An aspartate on a helix, flanked by hydrophobic side chains and lying one turn from a lysine, is the most distinctive residue of this binding site. The target is small ribosomal subunit protein bS16 from Stenotrophomonas maltophilia, and the binder is a nanobody.

Target sequence: MVKIRLTRGGAKKRPFYHIIVTDVRSARDGRNIERVGFYNPVAQGGEKRIELDLARVDHWVKNGAQPTEKVRNLIKEATKSQAAAA

Starting nanobody: QVQLQESGGGLVQPGGSLRLSCAASGYDFEGFISNWVRQAPGEGREWVSGIYWFLGIEYYADSVKGRFTIARDNVKNTLYLLMDSLKSDDTAVYYCARRYYEYGKYTYRLYWGQGTQVTVSS

A model of the two together, with the target as the first chain:
Amino acid sequence: MVKIRLTRGGAKKRPFYHIIVTDVRSARDGRNIERVGFYNPVAQGGEKRIELDLARVDHWVKNGAQPTEKVRNLIKEATKSQAAAA
Amino acid sequence: QVQLQESGGGLVQPGGSLRLSCAASGYDFEGFISNWVRQAPGEGREWVSGIYWFLGIEYYADSVKGRFTIARDNVKNTLYLLMDSLKSDDTAVYYCARRYYEYGKYTYRLYWGQGTQVTVSS
């Protein structure tokens, strides 16, 4: 089973999350197949809050990967302006 | 070459319902955001609803939320808009528009259908 999930990076007081594709049958946390973006909840000064490679997300989802609820919400946030800008 | 063709428009009384369809031909368009956009006479285009194809994430303009439902059928490669509780303000040409997300640039390219007329009148 392949999932798209957040893993915490960054410093202890400065959270930063990688958005990764992982095989949940792996015996080890942190083993990822591909990093498809990031989420910076404390972004400031022109830093990007969310970055997603939607082409890679689409590829993995098409092949059965399941985003976690948090990742699904980040995808919705990242794509909302593009839906509305039609 | 991608081609989009809308159908299902027509004349309907206020309070009525319609189902619009947008058939896509060419390659599968899975993974793109697909949209309905409408244009009333003498007005600019207004985005109505969108769906992220693979995940089924739905987006609605406030003016149609609760009355319209977007759906897709992956087997038929067809986008739908189910319109209930129609009002005269919903009178417009309805277009299906498919967004292609350009990898690495966070930009997009739109492909448009020909449009289908919806008229809500007594």

All structures and outcomes here are computed rather than measured, with each mutation's effect inferred from a prediction of the interface. Numbering is sequential along each chain and follows no antibody scheme. Residues belong to the binder unless marked as the target's.

The aspartate is target D58, and the site spans its helix and the C-terminal helix. At the start, the nanobody's CDR2 loop lies across both, while CDR1 and the framework add contacts around it. Each design is made from the running best, initially the starting nanobody, and compared with it.

Tighter or looser binding after L55I, E58T and R99N? In CDR2, L55 rests against target V61, P67 and I75 and makes a backbone hydrogen bond with target R72, while E58 grazes target K76. R99 in CDR3 brushes target Q82, A85 and A86.

Result: Far looser, by prediction, and the mutations are dropped. No reliable pose emerges. Branching nearer the backbone may spoil the fit at position 55, but any of the three changes could be responsible.

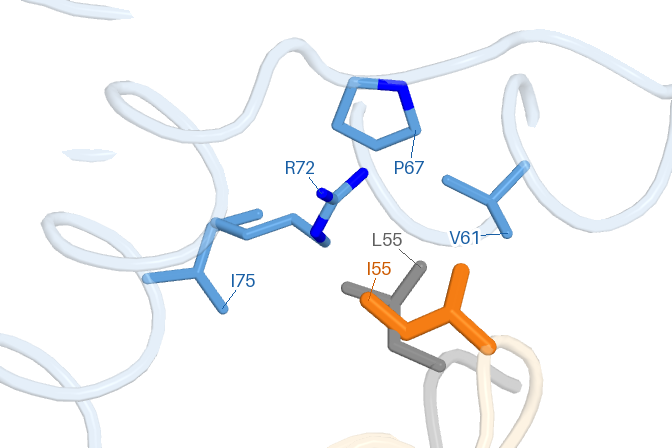
L55I near target V61, P67, R72 and I75, with the old side chain gray, the new one orange and target residues blue. Throughout, dashed lines are the polar contacts of just the one model drawn; the text goes by what most predictions agree on, which may be fewer bonds.

Do E30W, G56Q and I57Y make the nanobody bind better? E30 in CDR1 forms a salt bridge with target K62. In CDR2, G56 skims target R72, and I57 lies against target R72, I75 and K76.

Result: No, predicted binding is far worse, so the running best stays. The nanobody cannot be placed with confidence. All three side chains grow and a charge pair is removed, so crowding and lost attraction are both plausible.

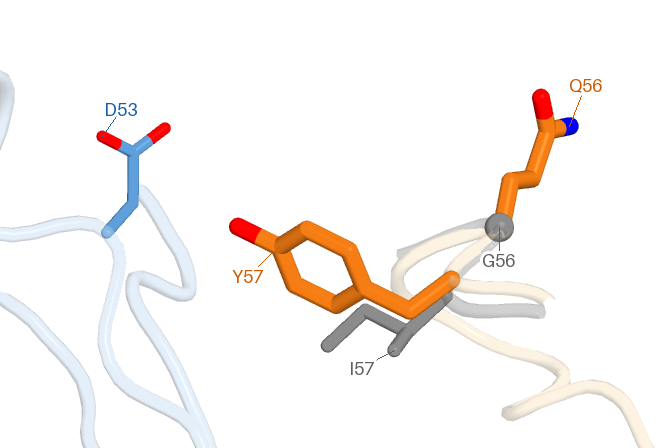
I57Y and G56Q with target D53, the old binder overlaid on the new pose.

Are G31Q, E58Q, Y59T and Y106R a help, a hindrance or neither? G31 in CDR1 grazes target D58, and E58 grazes target K76. Y59 in CDR2 leans on target K76, K80 and A83 and hydrogen bonds to target T79. Y106 in CDR3 has no stable contact.

Result: Neither, really, in the prediction, and none is kept. T59 only just reaches target T79 and A83. The pose shifts, taking Y52 off target D58 and I75, while E30 gains a hydrogen bond to target H59 and F32 meets target A55. These gains may offset the losses.

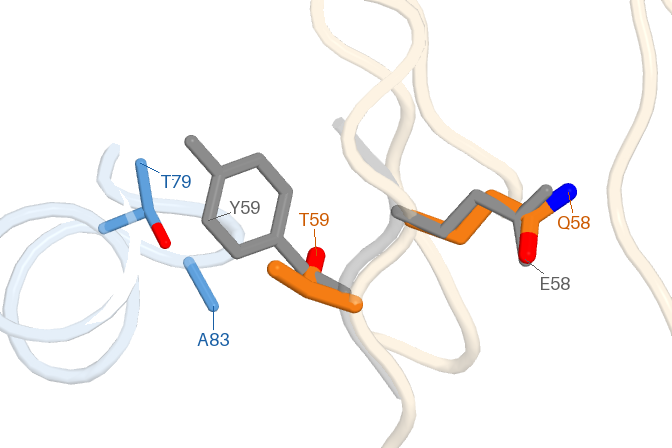
Y59T and E58Q with target T79 and A83, the old binder overlaid on the new pose.

Is R99Y any cause for worry? The CDR3 arginine lightly touches target Q82, A85 and A86 at the end of the chain.

Result: Yes, binding is predicted to worsen, and arginine stays. There is no dependable pose to inspect. A rigid ring may fit beside the target's tail less easily than a flexible side chain does.

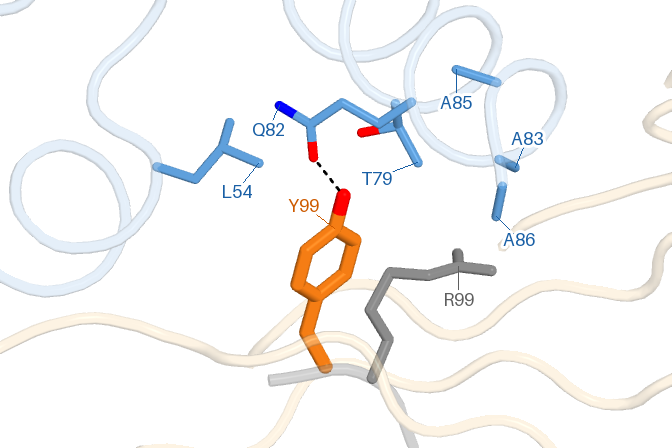
R99Y near target Q82, A83, A85 and A86.

Is binding tighter or looser with Y52I, F54N and R99I? In CDR2, Y52 hydrogen bonds to target D58 and sits against target D58, I75 and T79, while F54 covers target D58 and K62. R99 brushes the target's tail.

Result: Neither, as predicted binding hardly moves, and the running best stands. I52 still meets target I75, and N54 hydrogen bonds to target D58 while touching target K62. The shifted pose loses the E30 salt bridge but brings framework V37 against target A83. The asparagine may replace the bond that tyrosine supplied.

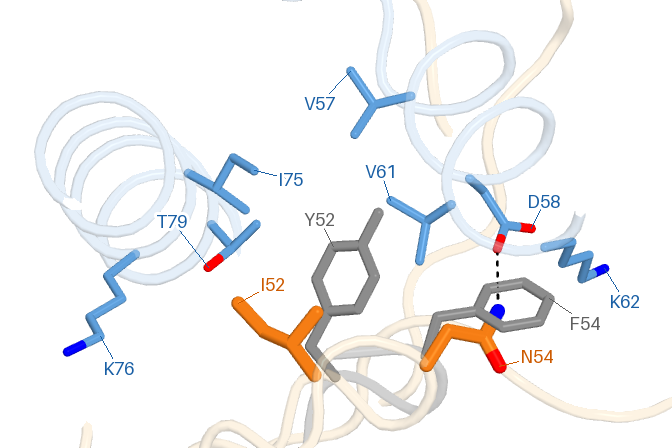
Y52I and F54N near target D58, K62, I75 and T79.

Does binding improve with E30S, G31E, R99G and Y106K? E30 pairs with target K62, G31 skims target D58, R99 grazes the target's tail, and Y106 has no regular partner.

Result: No, the design is predicted to bind worse and is set aside. In a shifted pose, S30 hydrogen bonds to target K62, E31 makes a backbone hydrogen bond with the same lysine, and G99 loses touch. K106 lands near target R56. Repulsion there, or the missing salt bridge, could explain the decline.

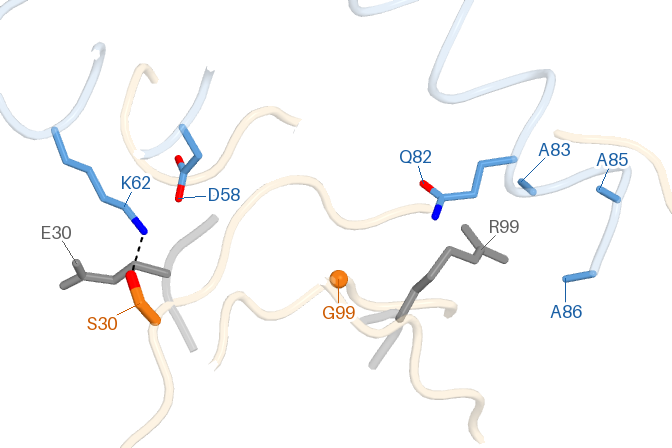
E30S and R99G with target D58, K62, Q82, A85 and A86.

What is the verdict on Y52F, F54A, I57S and Y103E? Y52 contacts target D58, I75 and T79; F54 covers target D58 and K62; I57 lies along target R72, I75 and K76. Y103 in CDR3 makes no lasting contact.

Result: Neither help nor hindrance to predicted binding, so nothing carries forward. F52 nestles among target L54, V57, D58 and I75, A54 touches target K62, and S57 grazes target R72. The pose moves and the E30 salt bridge breaks, perhaps cancelling any benefit from the new hydrophobic packing.

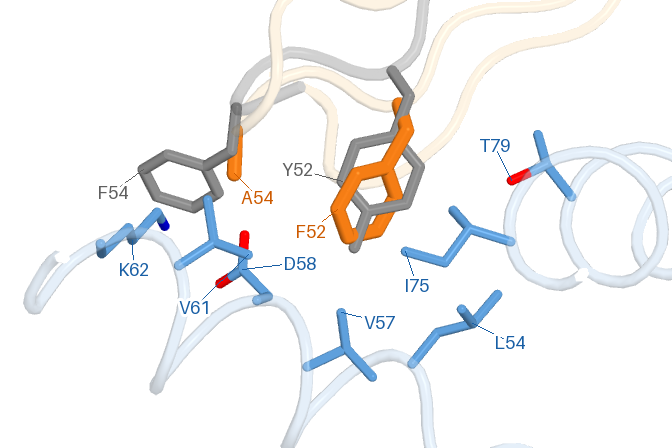
Y52F and F54A near target L54, V57, D58, K62 and I75.

Should G31N, Y52R, L55Q and R99Y raise concern? G31 and R99 make glancing contacts with target D58 and the target's tail, respectively. Y52 spans target D58, I75 and T79, and L55 sits on target V61, P67 and I75.

Result: Yes, predicted binding falls sharply, and the design is discarded. No convincing pose is found. R99Y is already unfavorable alone, and placing polar side chains against a largely hydrophobic patch probably adds to the cost.

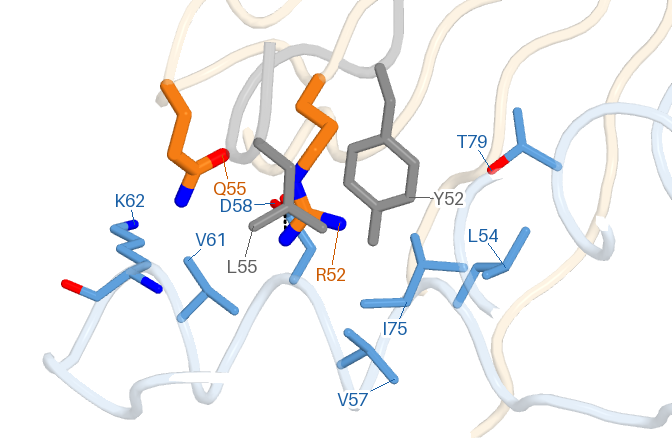
Y52R and L55Q near target L54, V57, D58, V61 and I75.

Tighter or looser after I57W? This CDR2 isoleucine rests on target R72, I75 and K76.

Result: Looser, in the prediction, so isoleucine remains. W57 lies against target P67 and R72 in an altered pose. Y52 loses its hydrogen bond to target D58, and E30 comes close to that same negative charge. The large ring seems to find room only by displacing the binder.

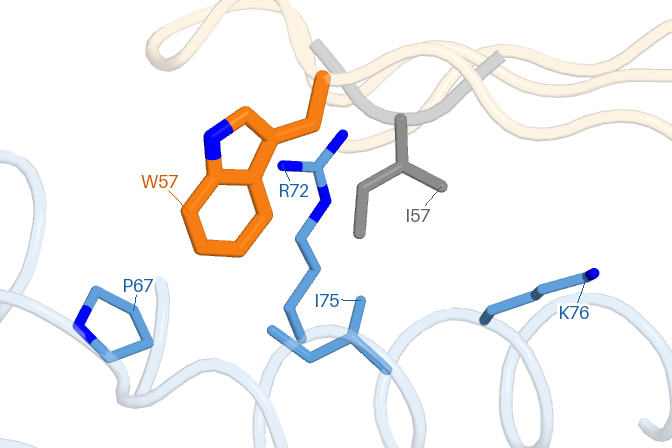
I57W near target P67, R72, I75 and K76.

Does F32Y make the nanobody bind better? The CDR1 phenylalanine has no consistent contact with the target.

Result: Yes, predicted binding goes up, and this design becomes the running best. Y32 settles against target L54 and Q82 and hydrogen bonds to the glutamine. The added hydroxyl probably gives the ring a polar anchor, helping it bridge the two helices.

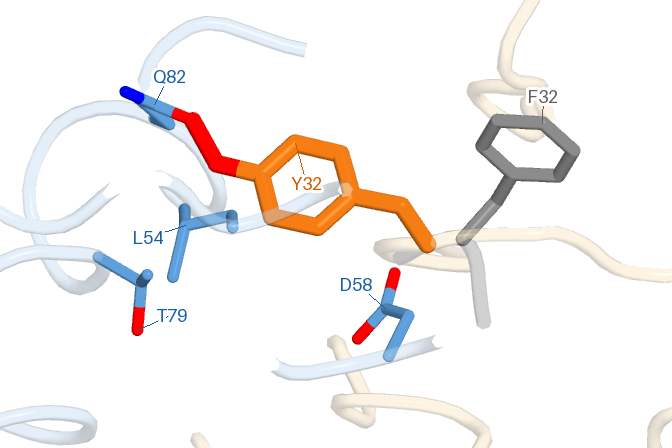
F32Y near target L54, D58, T79 and Q82.

Do Y52F, F54A and Y108R help, hinder or do neither? Y52 now touches target L54, D58, I75 and T79, with a hydrogen bond to the aspartate. F54 covers target D58 and K62, and Y108 in CDR3 hydrogen bonds to the backbone of target A55.

Result: They help predicted binding, and all three join the running best. F52 gives up the hydrogen bond but adds target V57 to its packing. A54 fits against target D58, V61 and K62, making a backbone hydrogen bond with the aspartate, and R108 forms a salt bridge with target D53. That charge pair is a tempting explanation, since the other two mutations brought no gain in an earlier combination, but this design does not isolate it.

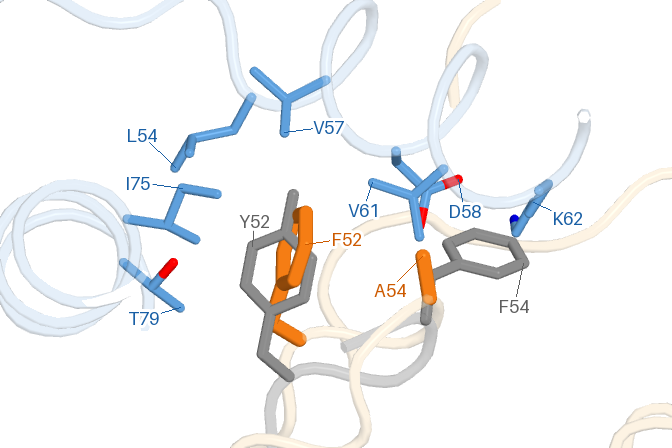
Y52F and F54A near target L54, V57, D58, V61, K62 and I75.

Is there reason to worry about G31E? The CDR1 glycine only skims target D58 and K62.

Result: No, it seems to leave predicted binding alone, and the running best is unchanged. E31 makes a backbone hydrogen bond with target K62, and Y101 gains a hydrogen bond to target D58. Meanwhile E30 approaches that aspartate and I33 leaves target T79, so the effects may balance.

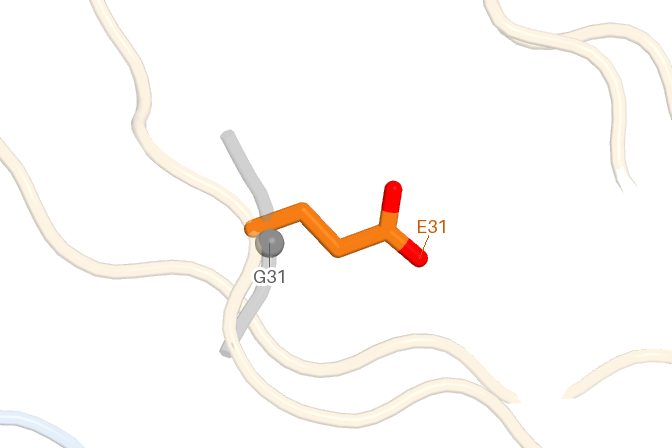
G31E, with no target residue near enough to be drawn.

Does L55W tighten or loosen binding? The CDR2 leucine sits on the nonpolar patch of target V61, P67 and I75.

Result: It is predicted to loosen binding greatly, and leucine stays. No trustworthy pose remains. Tryptophan is probably too large here. Designs with isoleucine or glutamine also fare badly, which suggests a need for leucine's shape as well as its hydrophobicity, though both carry other mutations.

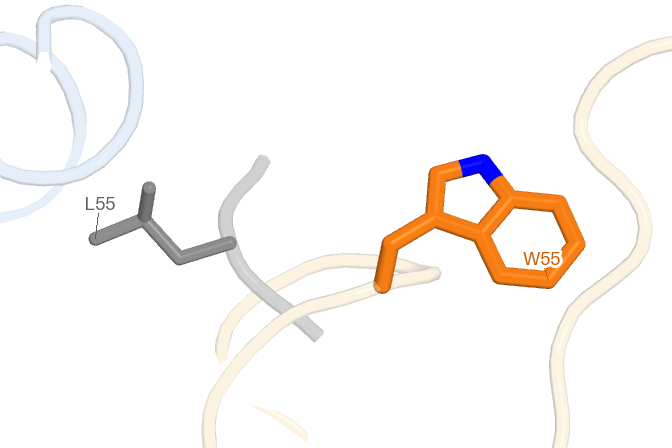
L55W, with the old binder overlaid on the new pose and no target residue near enough to be drawn.

Is binding better with E30S, W53T, R99A and Y103E? E30 holds its salt bridge to target K62, W53 in CDR2 grazes target D58 and K62, R99 brushes the target's tail, and Y103 now leans on target H59.

Result: No, predicted binding is worse, and the mutations are dropped. S30, A99 and E103 have no stable contacts, while T53 touches as lightly as the tryptophan did. Both designs carrying E30S decline, so the lost salt bridge may matter, but both also remove R99.

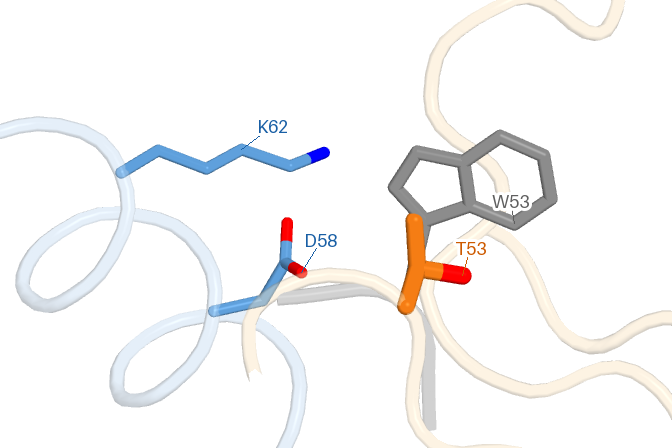
W53T near target D58 and K62.

Are F52P, R99I and R108L a help, a hindrance or neither? F52 lies among target L54, V57, D58, I75 and T79, R99 grazes the target's tail, and R108 pairs with target D53.

Result: A large hindrance to predicted binding, so the running best holds. The pose becomes uncertain. Proline removes the central ring and may distort CDR2, while leucine cannot form a salt bridge. Their separate costs are unknown.

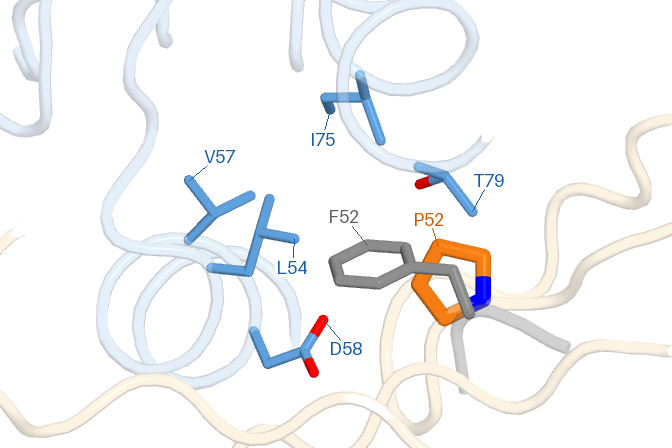
F52P near target L54, V57, D58, I75 and T79.

Should G31E, I33T, W53L and Y103E cause concern? G31 and W53 both skim target D58 and K62. I33 in CDR1 contacts target L54, T79, Q82 and A83, and Y103 rests on target H59.

Result: No, they are expected to enhance binding, and all four enter the running best. T33 keeps contact with target T79, while the other new residues make only faint contacts. Elsewhere, framework W47 meets target K80, and R99 settles against target Q82 and hydrogen bonds to its backbone. A smaller residue at 33 may make room for the arginine, but the contacts do not single out a cause.

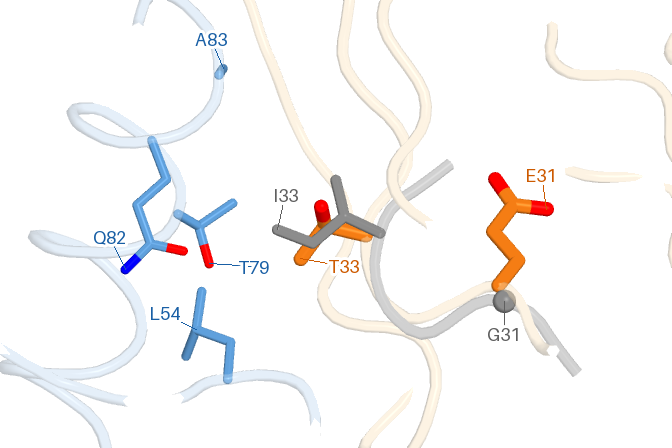
I33T and G31E with target L54, T79, Q82 and A83.

Tighter or looser binding after I57S? By now this CDR2 isoleucine only brushes target R72.

Result: Neither, really, by prediction, and isoleucine is retained. S57 has no lasting contact. With little packing left to lose, the position seems to accept a small side chain more readily than it did the bulky tryptophan.

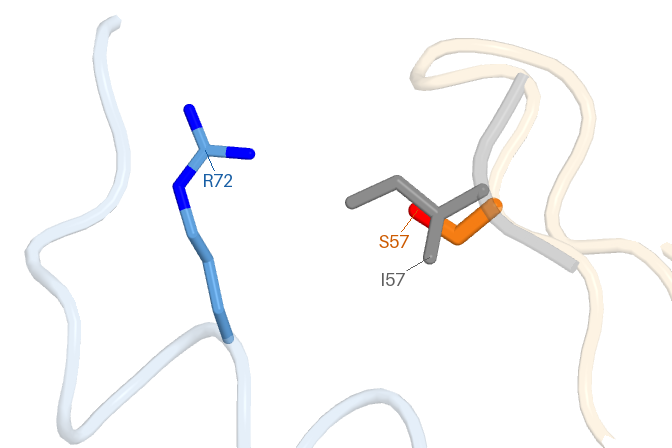
I57S near target R72.

Does L110I improve binding? This CDR3 leucine lightly touches target A83, A85 and A86.

Result: No, predicted binding is far worse, and leucine stays. I110 grazes only target A86. N35 loses its packing with target A83, R99 loses its packing with target Q82, and E30 nears the like charge of target D58. The altered branching may disturb neighboring residues, though these modest changes do not explain so large a drop.

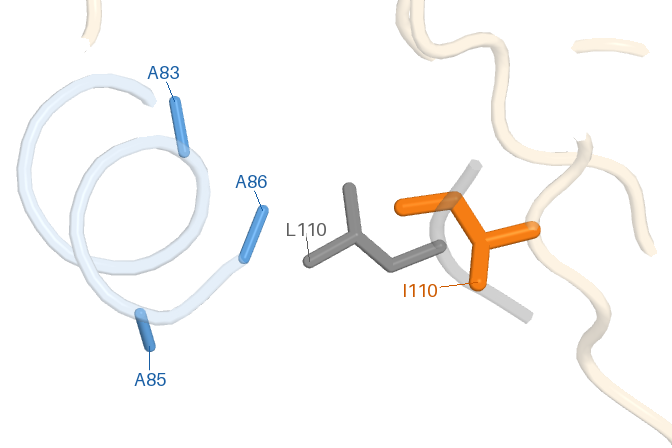
L110I near target A83, A85 and A86.

What is the verdict on R108N? The CDR3 arginine forms a salt bridge with target D53 and lies against target A55.

Result: A severe hindrance in the prediction, so arginine is kept. No reliable pose is found. Asparagine is short and neutral, and its effect as a lone mutation suggests that arginine's charge and reach help hold the nanobody in place.

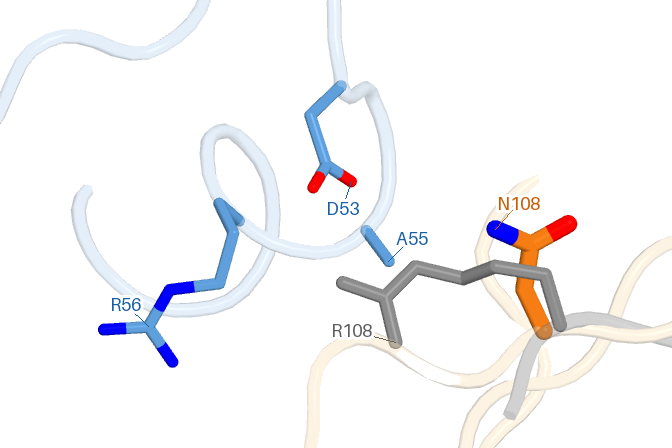
R108N near target D53, A55 and R56.

Which design is best overall? It carries G31E, F32Y, I33T, Y52F, W53L, F54A, Y103E and Y108R. It is predicted to bind far better than the starting nanobody, and its interface is modelled with confidence.

Final sequence: QVQLQESGGGLVQPGGSLRLSCAASGYDFEEYTSNWVRQAPGEGREWVSGIFLALGIEYYADSVKGRFTIARDNVKNTLYLLMDSLKSDDTAVYYCARRYYEEGKYTRRLYWGQGTQVTVSS

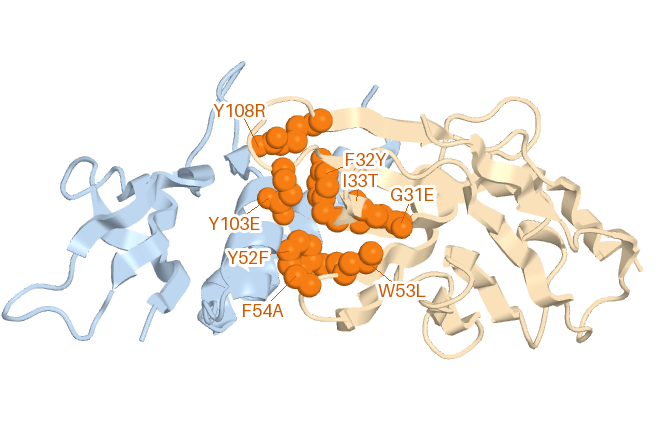
The whole final complex, with the target pale blue, the binder pale orange and the side chains that differ from the start as orange spheres.

What does this target want from a binder? The predictions favor aromatic rings around target D58 and its hydrophobic neighbors. F52 covers target L54, V57 and I75, Y32 lies against target L54, A55 and D58, and Y101 hydrogen bonds to the aspartate. Of these, only the tyrosine at 32 is shown to help on its own. Beside the rings, a small alanine suffices at 54, and leucine at 55 suits the patch at target V61 and P67.

Around that core, the predictions favor complementary charges, most clearly R108 opposite target D53 and, less certainly, E30 opposite target K62. Along the target's C-terminal helix, T33, N35, W47 and Y59 supply packing, while R99 hydrogen bonds to the backbone of target Q82 and A85. Leucine is preferred over isoleucine at 110 despite its faint contacts.

The changes to avoid, on these predictions, are tryptophan at 55 or 57, tyrosine at 99 and a short, neutral side chain at 108. Arginine or proline at 52 and a positive charge beside target R56 also look unfavorable, although each appears only alongside other mutations.